Researcher: The target is a SnoaL-like polyketide cyclase: MTTPAELAERARQRWNAGDLPGYLELYAEDLRFHGVEPGPMDKAAVAAFYGQFWSAMGAPGRPNPHLEFHQQLTDGDMFACRFVVSGEHHGDFMGVPATGRPYEIGGVTIMRFRGDQVVERWTTADFLGLMVQLGAVPAPAMA

The starting nanobody, numbered sequentially along the chain, is: QVQLQESGGGLVQAGGSLRLSCAASGNTYIIFIIGWYRQAPGKEREFVAAINYFGSAEYADSVKGRFTISRDNAKNTVYLQMNSLKPEDTAVYYCASWFTNYWGQGTQVTVSS

The two are predicted to dock like this:
């Protein structure tokens, strides 16, 4: 029986192999994905978002950014991990023209599985930190 | 926490204009993308427009050419200029932040024929 952690690892391997369609097989057709747009994204919106991300933010010489999983937890049909995504900013992303800068996005995600597929995902990724690394916004002032 | 507050809603005749504001207050962060969403009675909430920190904007097809989104980063405020309003634009309008999922309480826009 394939565990949530094994399914997530298979998806990570597909992502790092440059196989976005294969990575997306992780997700159920009725997916609800939280943490990017306000309110959940469906599978089509996730595919579009990752397509845009890949087109502009891949690692050198690759279509894909590099995806690492670190601390991992599994409880029943739930998988959670701390992840790191890295690459170089070589195209237009979220209205920011290419800077040529390397970047690293840390985050945490929780995935709920139904069978072999994710039906709901909650992600907190450091997109503000990304925009600071790219020089697109000033660093936040500490109070 | 960050709080978003909409204002500028009201009753207007078809063909008229309104300007909505979305002001961020509280423990203010830099909010990279703010979007406007609307919900008519009995319908799902739908995307209207979004603007990033640099002023780059996207619009739903149904409002392109009629609505303009803008922002004033010094005031932490985003604006939605709504022109050529139609009865179909009647809804509660919400602003919301990308990535952080902060939502305002909404402002009612009613367009009479």
């Amino acid at each position: 029986m394939t565990t949530p952690a094994e399914l997530a690892e298979r998806a990570r391997q597909r992502w790092n192999a440059g196989d976005l369609p294969g990575y997306l097989e992780l997700y159920a057709e009725d997916l609800r994905f939280h943490g990017v747009e306000p309110g959940p994204m469906d599978k089509a919106a996730v595919a579009a978002f990752y397509g845009q991300f890949w087109s502009a933010m891949g690692a050198p010489g690759r279509p894909n950014p590099h995806l690492e999983f670190h601390q991992q937890l599994t409880d029943g049909d739930m998988f959670a991990c701390r992840f790191v995504v890295s690459g170089e900013h070589h195209g237009d992303f979220m209205g920011v023209p290419a800077t040529g800068r390397p970047y690293e996005i840390g985050g945490v995600t929780i995935m709920r599985f139904r069978g072999d597929q994710v039906v709901e995902r909650w992600t907190t990724a450091d997109f503000l930190g990304l925009m600071v690394q790219l020089g697109a916004v000033p660093a936040p002032a500490m109070a | 926490q960050v709080q978003l507050q909409e204002s500028g809603g009201g009753l207007v005749q078809a063909g008229g204009s309104l300007r909505l504001s979305c002001a961020a207050s509280g423990n203010t962060y830099i909010i990279f993308i703010i979007g406007w969403y609307r919900q008519a009675p009995g319908k799902e909430r739908e995307f209207v427009a979004a603007i990033n920190y640099f002023g780059s904007a996207e619009y739903a097809d149904s409002v392109k050419g009629r609505f303009t989104i803008s922002r004033d980063n010094a005031k932490n405020t985003v604006y939605l200029q709504m022109n050529s309003l139609k009865p179909e634009d009647t809804a509660v309008y919400y602003c919301a932040s990308w990535f952080t999922n902060y939502w305002g309480q909404g402002t009612q826009v009613t367009v009479s024929s």

Modeller: All structures here are computed rather than measured, as is every verdict on whether binding rises, falls or holds.

Researcher: Before I put F99Q on the order sheet, tell me: does it hurt binding to the target?

Modeller: Yes, predicted binding suffers badly. F99, in the binder's CDR3, lies against target V36, M94 and F127 and forms a backbone-to-backbone hydrogen bond with V36. The mutant has no reliable placement. Glutamine keeps the backbone groups, so the likely problem is a polar amide replacing a ring in hydrophobic surroundings.

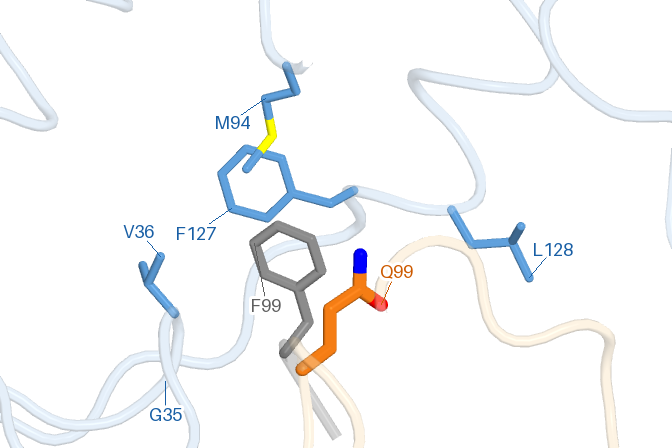
F99Q laid onto the earlier pose near target V36, M94 and F127, with the old side chain gray, the new one orange and target residues blue. Only one of the repeated predictions is pictured each time, with dashes for its possible hydrogen bonds; some don't hold up in repeat predictions, and the text doesn't count them.

Researcher: Assess whether Y53T damages binding to the target.

Modeller: It does; predicted binding drops. The binder's Y53, in CDR2, rests against target V137 and P138, whereas the threonine mutant's position is uncertain. Aromatic rings pair well with proline, and a short, branched side chain probably cannot cover the same surface.

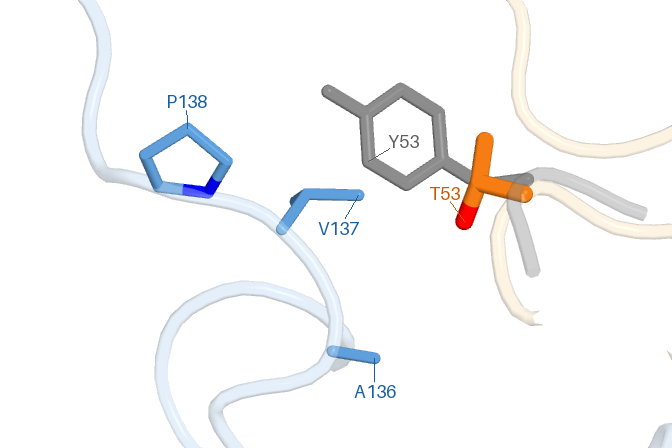
Y53T beside target A136, V137 and P138.

Researcher: What's the binding outcome of T28I?

Modeller: A predicted reduction. T28, in the binder's CDR1, has no persistent contact with the target, yet with isoleucine the complex is no longer modelled with confidence. No lost contact explains this, though a change in loop shape is conceivable.

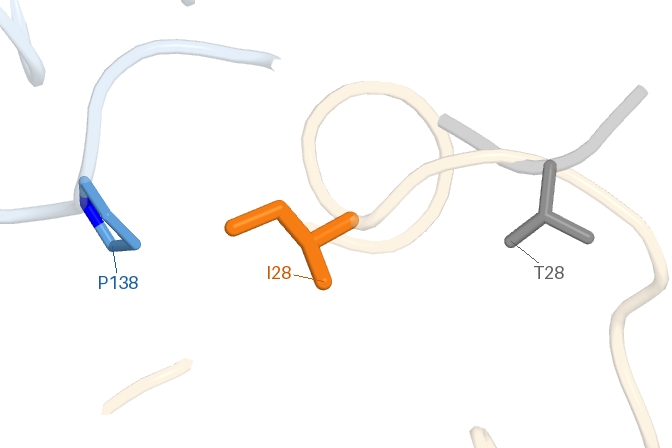
T28I laid onto the earlier pose, near target P138.

Researcher: Would the W98R mutant bind the target weaker than the current lead, or stronger?

Modeller: Much weaker, by prediction. The binder's W98, in CDR3, spans target V36, E37, P38 and M94. Arginine might seem a partner for E37, but no dependable pose emerges. That patch is largely nonpolar and probably suits a broad ring better than a flexible, charged chain.

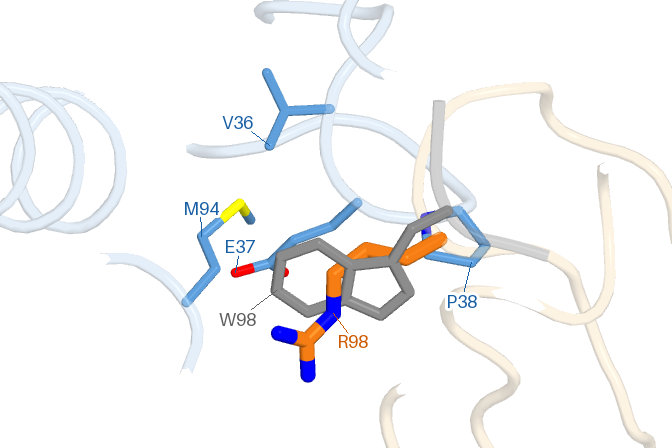
W98R laid onto the earlier pose, with target V36, E37, P38 and M94.

Researcher: Before I order N52V, does it hurt binding?

Modeller: Yes, binding is expected to suffer. N52, in the binder's CDR2, hydrogen-bonds to the backbone of target M94. Valine's side chain cannot make that bond, which may be why the mutant finds no clear position. The starting design remains the current lead.

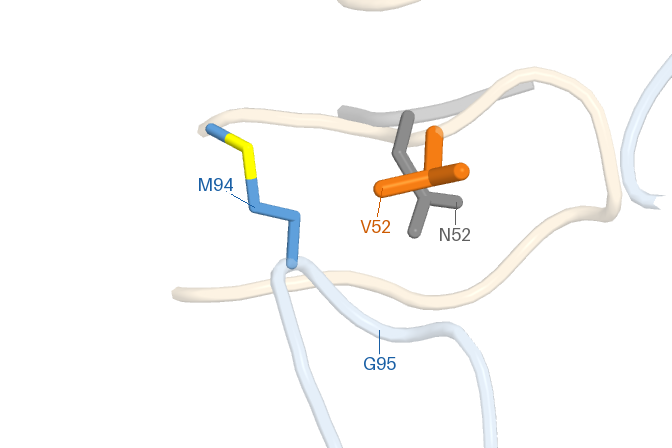
N52V beside target M94 and G95.

Researcher: Assess whether Y29D together with F54L damages binding.

Modeller: It doesn't; predicted binding improves, and this mutant becomes the current lead. In CDR1, Y29 has no lasting target contact, while D29 grazes target L128, P140 and A141. In CDR2, leucine keeps the phenylalanine's hydrophobic contacts with target V96 and A136. The binder's F32 also gains contact with target A136. The loops may settle more snugly, but neither replacement can be credited alone.

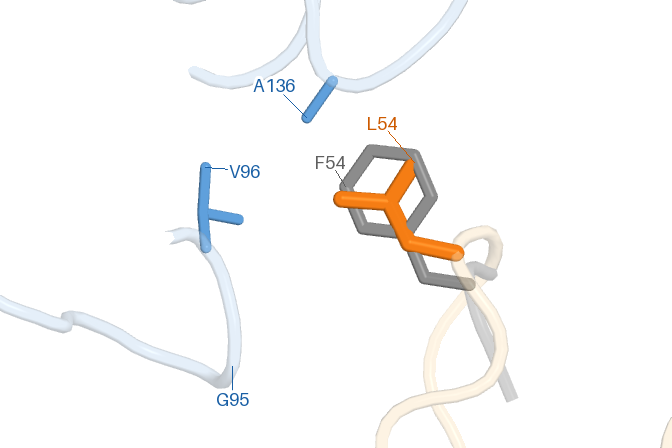
F54L with target G95, V96 and A136.

Researcher: What's the binding outcome of I31L?

Modeller: A predicted improvement, so it joins Y29D and F54L in the current lead. Neither isoleucine nor leucine at this CDR1 position touches the target consistently, so contacts don't explain the gain. Moving the side chain's branch away from the backbone might ease the loop's conformation.

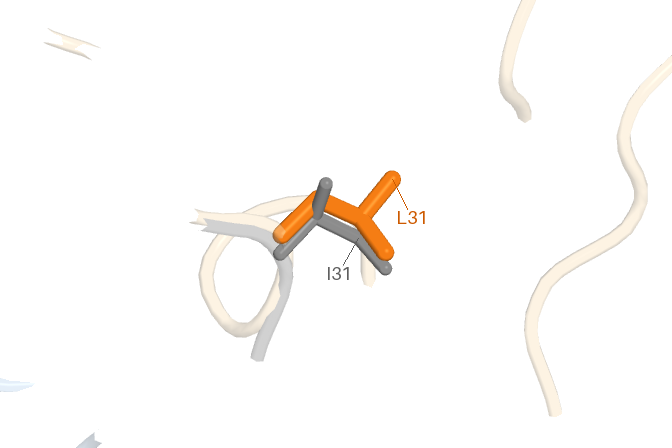
I31L, with no target residue close enough to be drawn.

Researcher: Would a mutant with F32W and F99L bind weaker than the current lead, or stronger?

Modeller: Far weaker, the prediction says. The binder's F32, in CDR1, meets target M131 and V137, while F99 covers V36, M94 and F127. The double mutant cannot be placed reliably. Tryptophan may crowd one site, or leucine underfill the other. A need for the ring at 99 would fit F99Q too, but this pair cannot establish it.

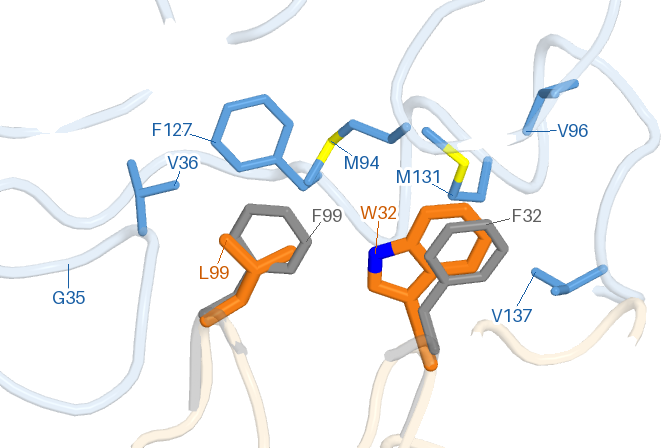
F32W and F99L among target V36, M94, F127, M131 and V137.

Researcher: Before D29S with A96F goes on the order sheet, does the pair hurt binding?

Modeller: Yes, predicted binding falls sharply. In the current lead, D29 contacts target P140, and A96, at the base of CDR3, sits against target P38. The mutant has no trustworthy pose. A phenyl ring may not fit where a methyl group meets the proline, although losing the aspartate could also contribute.

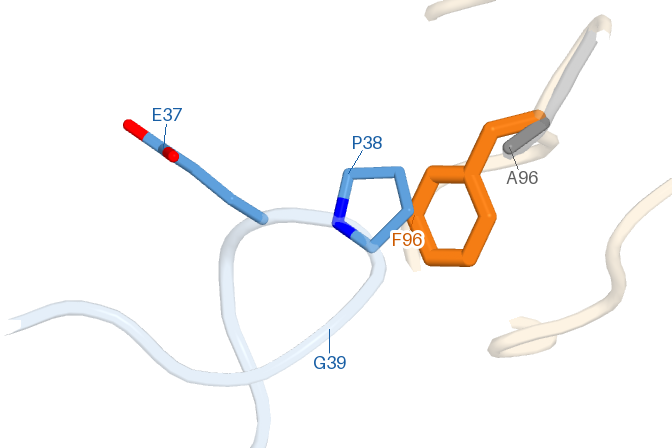
A96F laid onto the earlier pose, near target E37, P38 and G39.

Researcher: Assess whether S56Q damages binding.

Modeller: It does; computed binding suffers heavily. Serine and glutamine at this CDR2 position both touch target G95, but in the mutant the binder's L54 loses its contact with target A136. The longer side chain may nudge the loop out of place, though that is a small visible change for so large a drop.

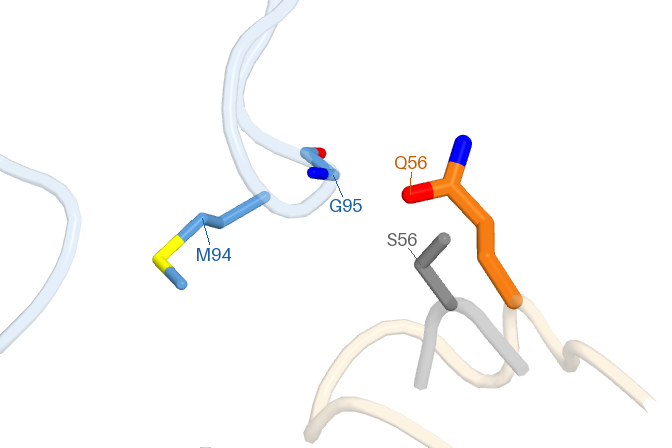
S56Q beside target M94 and G95.

Researcher: What's the binding outcome of Y53N?

Modeller: A large predicted reduction. Asparagine forms a hydrogen bond to the backbone of target A136, but gives up the tyrosine's contacts with V137 and P138. As with threonine, a small polar group seems a poor substitute for the ring, even when it finds a bonding partner.

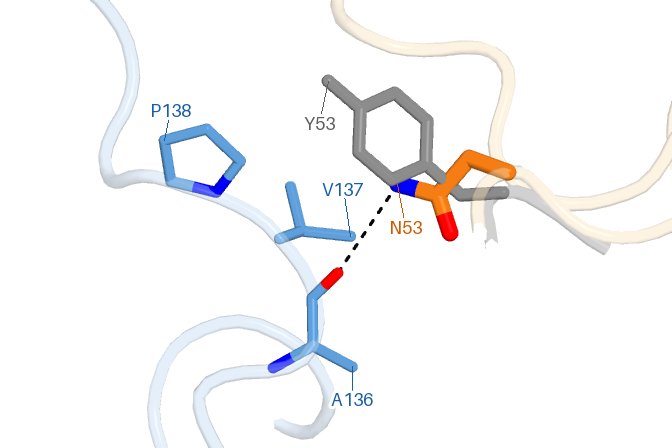
Y53N with target A136, V137 and P138.

Researcher: Would the S97I mutant bind weaker than the current lead, or stronger?

Modeller: Much weaker, most likely. S97, in the binder's CDR3, only brushes target P38, and with isoleucine the prediction settles on no firm arrangement. So light a contact explains little. Added bulk might disturb the neighbouring A96, W98 and F99, which all meet the target.

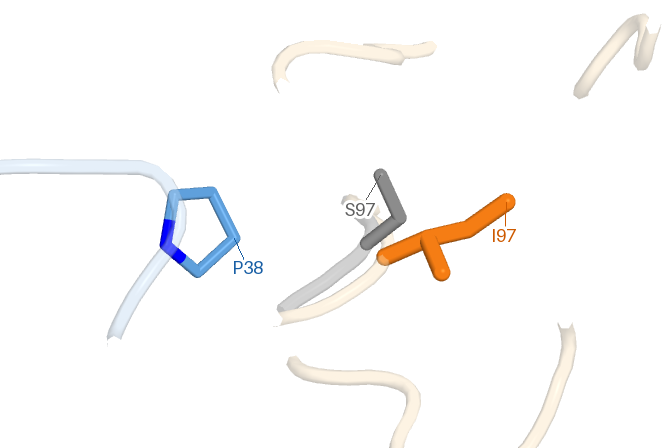
S97I near target P38.

Researcher: Before I order S97Y, tell me: does it hurt binding?

Modeller: Yes, severely, according to the prediction. Serine's light touch on target P38 again gives way to an uncertain pose. Tyrosine keeps a hydroxyl but fares poorly like isoleucine, which suggests that the position needs a small side chain.

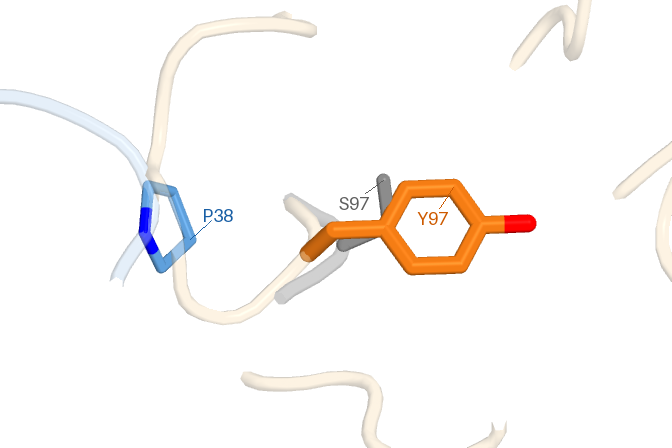
S97Y laid onto the earlier pose, near target P38.

Researcher: Assess whether Y53F damages binding.

Modeller: It does; predicted binding declines. Phenylalanine keeps the tyrosine's contacts with target V137 and P138, so lost packing is not an evident cause. The hydroxyl apparently matters as well as the ring, although no hydrogen bond to the target accounts for it.

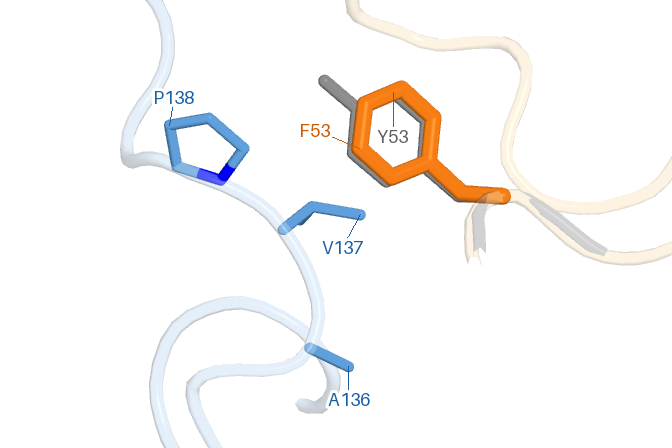
Y53F against target A136, V137 and P138.

Researcher: What's the binding outcome of D29A with Y53A?

Modeller: A predicted reduction. The binder's position 29 trades its contact with target P140 for a faint one with L128. At 53, alanine loses target P138 and scarcely reaches V137. Removing the ring plausibly costs something, given the other replacements there, but the two effects cannot be separated.

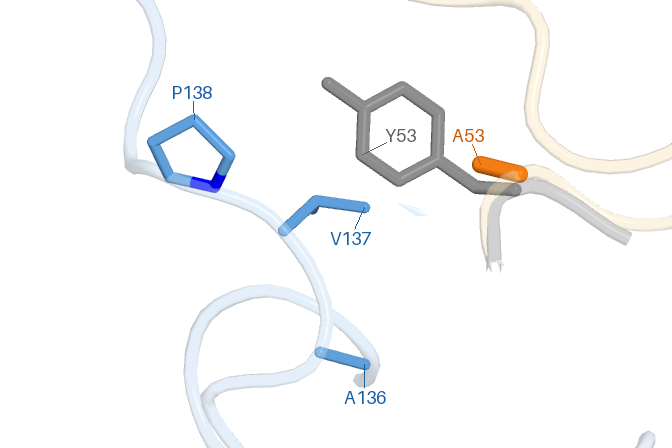
Y53A near target A136, V137 and P138.

Researcher: Would the L54I mutant bind weaker than the current lead, or stronger?

Modeller: Weaker, as modelled. The binder's L54 touches target V96 and A136, while isoleucine keeps only A136. The two are equal in size, but isoleucine branches nearer the backbone. It may lack the reach of leucine and phenylalanine, both of which can meet V96.

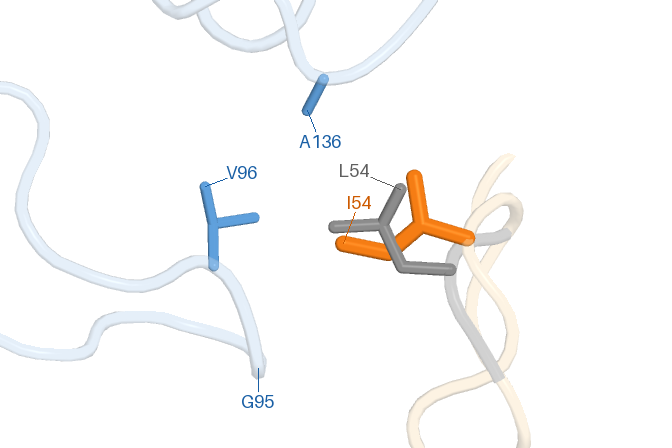
L54I with target G95, V96 and A136.

Researcher: Before I put W98L on the order sheet, does it hurt binding?

Modeller: Yes, expected binding suffers greatly. Tryptophan's spread across target V36, E37, P38 and M94 is lost to a complex with no well-defined pose. Leucine is hydrophobic and uncharged, so arginine's charge is probably not the whole story of W98R. The site seems to need the large, flat ring.

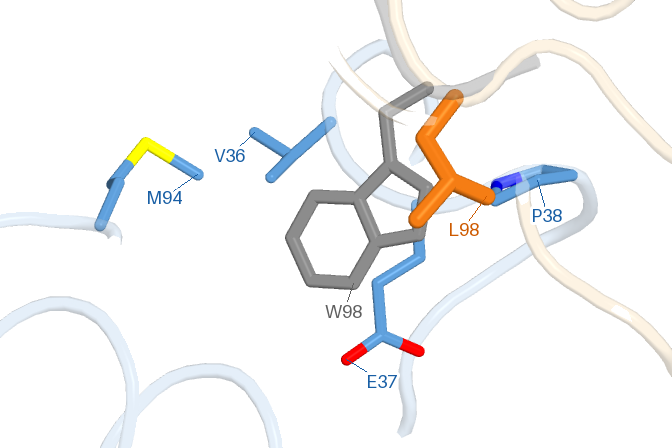
W98L laid onto the earlier pose, with target V36, E37, P38 and M94.

Researcher: Assess whether N101D damages binding.

Modeller: It doesn't; predicted binding improves, making this the current lead. Both asparagine and aspartate at this CDR3 position hydrogen-bond to the backbone of target G39. Elsewhere, the binder's I30 gains contact with target P138, and F32 with target V96. A carboxylate can be a stronger acceptor for a backbone NH, which might steady the whole interface.

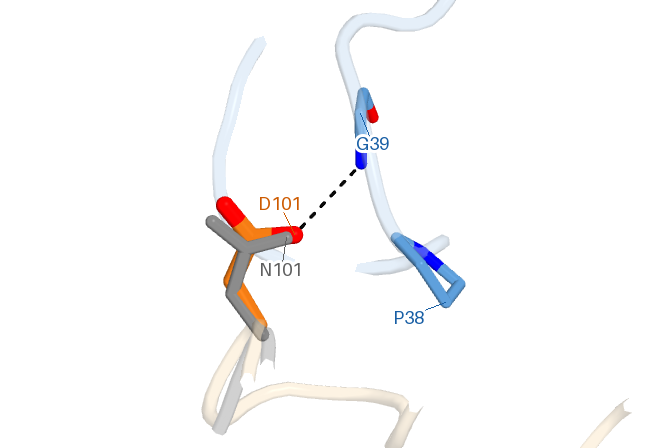
N101D beside target P38 and G39.

Researcher: Which design is best overall?

Modeller: The one carrying Y29D, I31L, F54L and N101D. It is predicted to bind far better than the starting nanobody, with a confidently modelled interface. Its sequence is: QVQLQESGGGLVQAGGSLRLSCAASGNTDILFIIGWYRQAPGKEREFVAAINYLGSAEYADSVKGRFTISRDNAKNTVYLQMNSLKPEDTAVYYCASWFTDYWGQGTQVTVSS

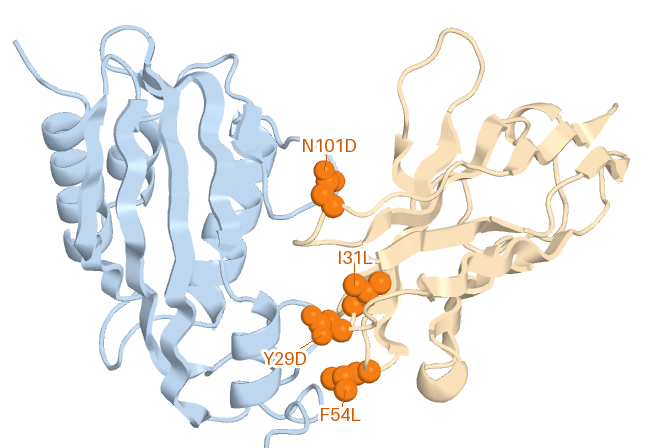
The whole final complex, with the target pale blue, the binder pale orange and side chains that differ from the start as orange spheres.

Researcher: What does this target want from a binder?

Modeller: The predictions favor hydrophobic coverage, held in place by hydrogen bonds to the target's loop backbones. In the binder's CDR3, they favor tryptophan at 98 across target V36, E37, P38 and M94, and phenylalanine at 99 against V36, M94 and F127. The binder's A96 and framework residues Y37 and W103 also surround target P38.

In CDR1, I30 and F32 cover the target's helical L128 and M131 and nearby loop residues, including V137, while I33 meets M94. In CDR2, tyrosine is preferred at 53, against target V137 and P138, and leucine beats isoleucine at 54, beside A136. The favored polar anchors are the binder's N52 to target M94, D101 to G39, and the backbone of F99 to V36. D29 and L31 belong to the best design, though their roles are less clear.

The predictions argue against replacing the rings at 53, 98 and 99, removing the polar group at 52, or putting isoleucine at 28. They also disfavor added bulk at 56 and 97, and possibly at 32 and 96, where the evidence comes only from paired replacements.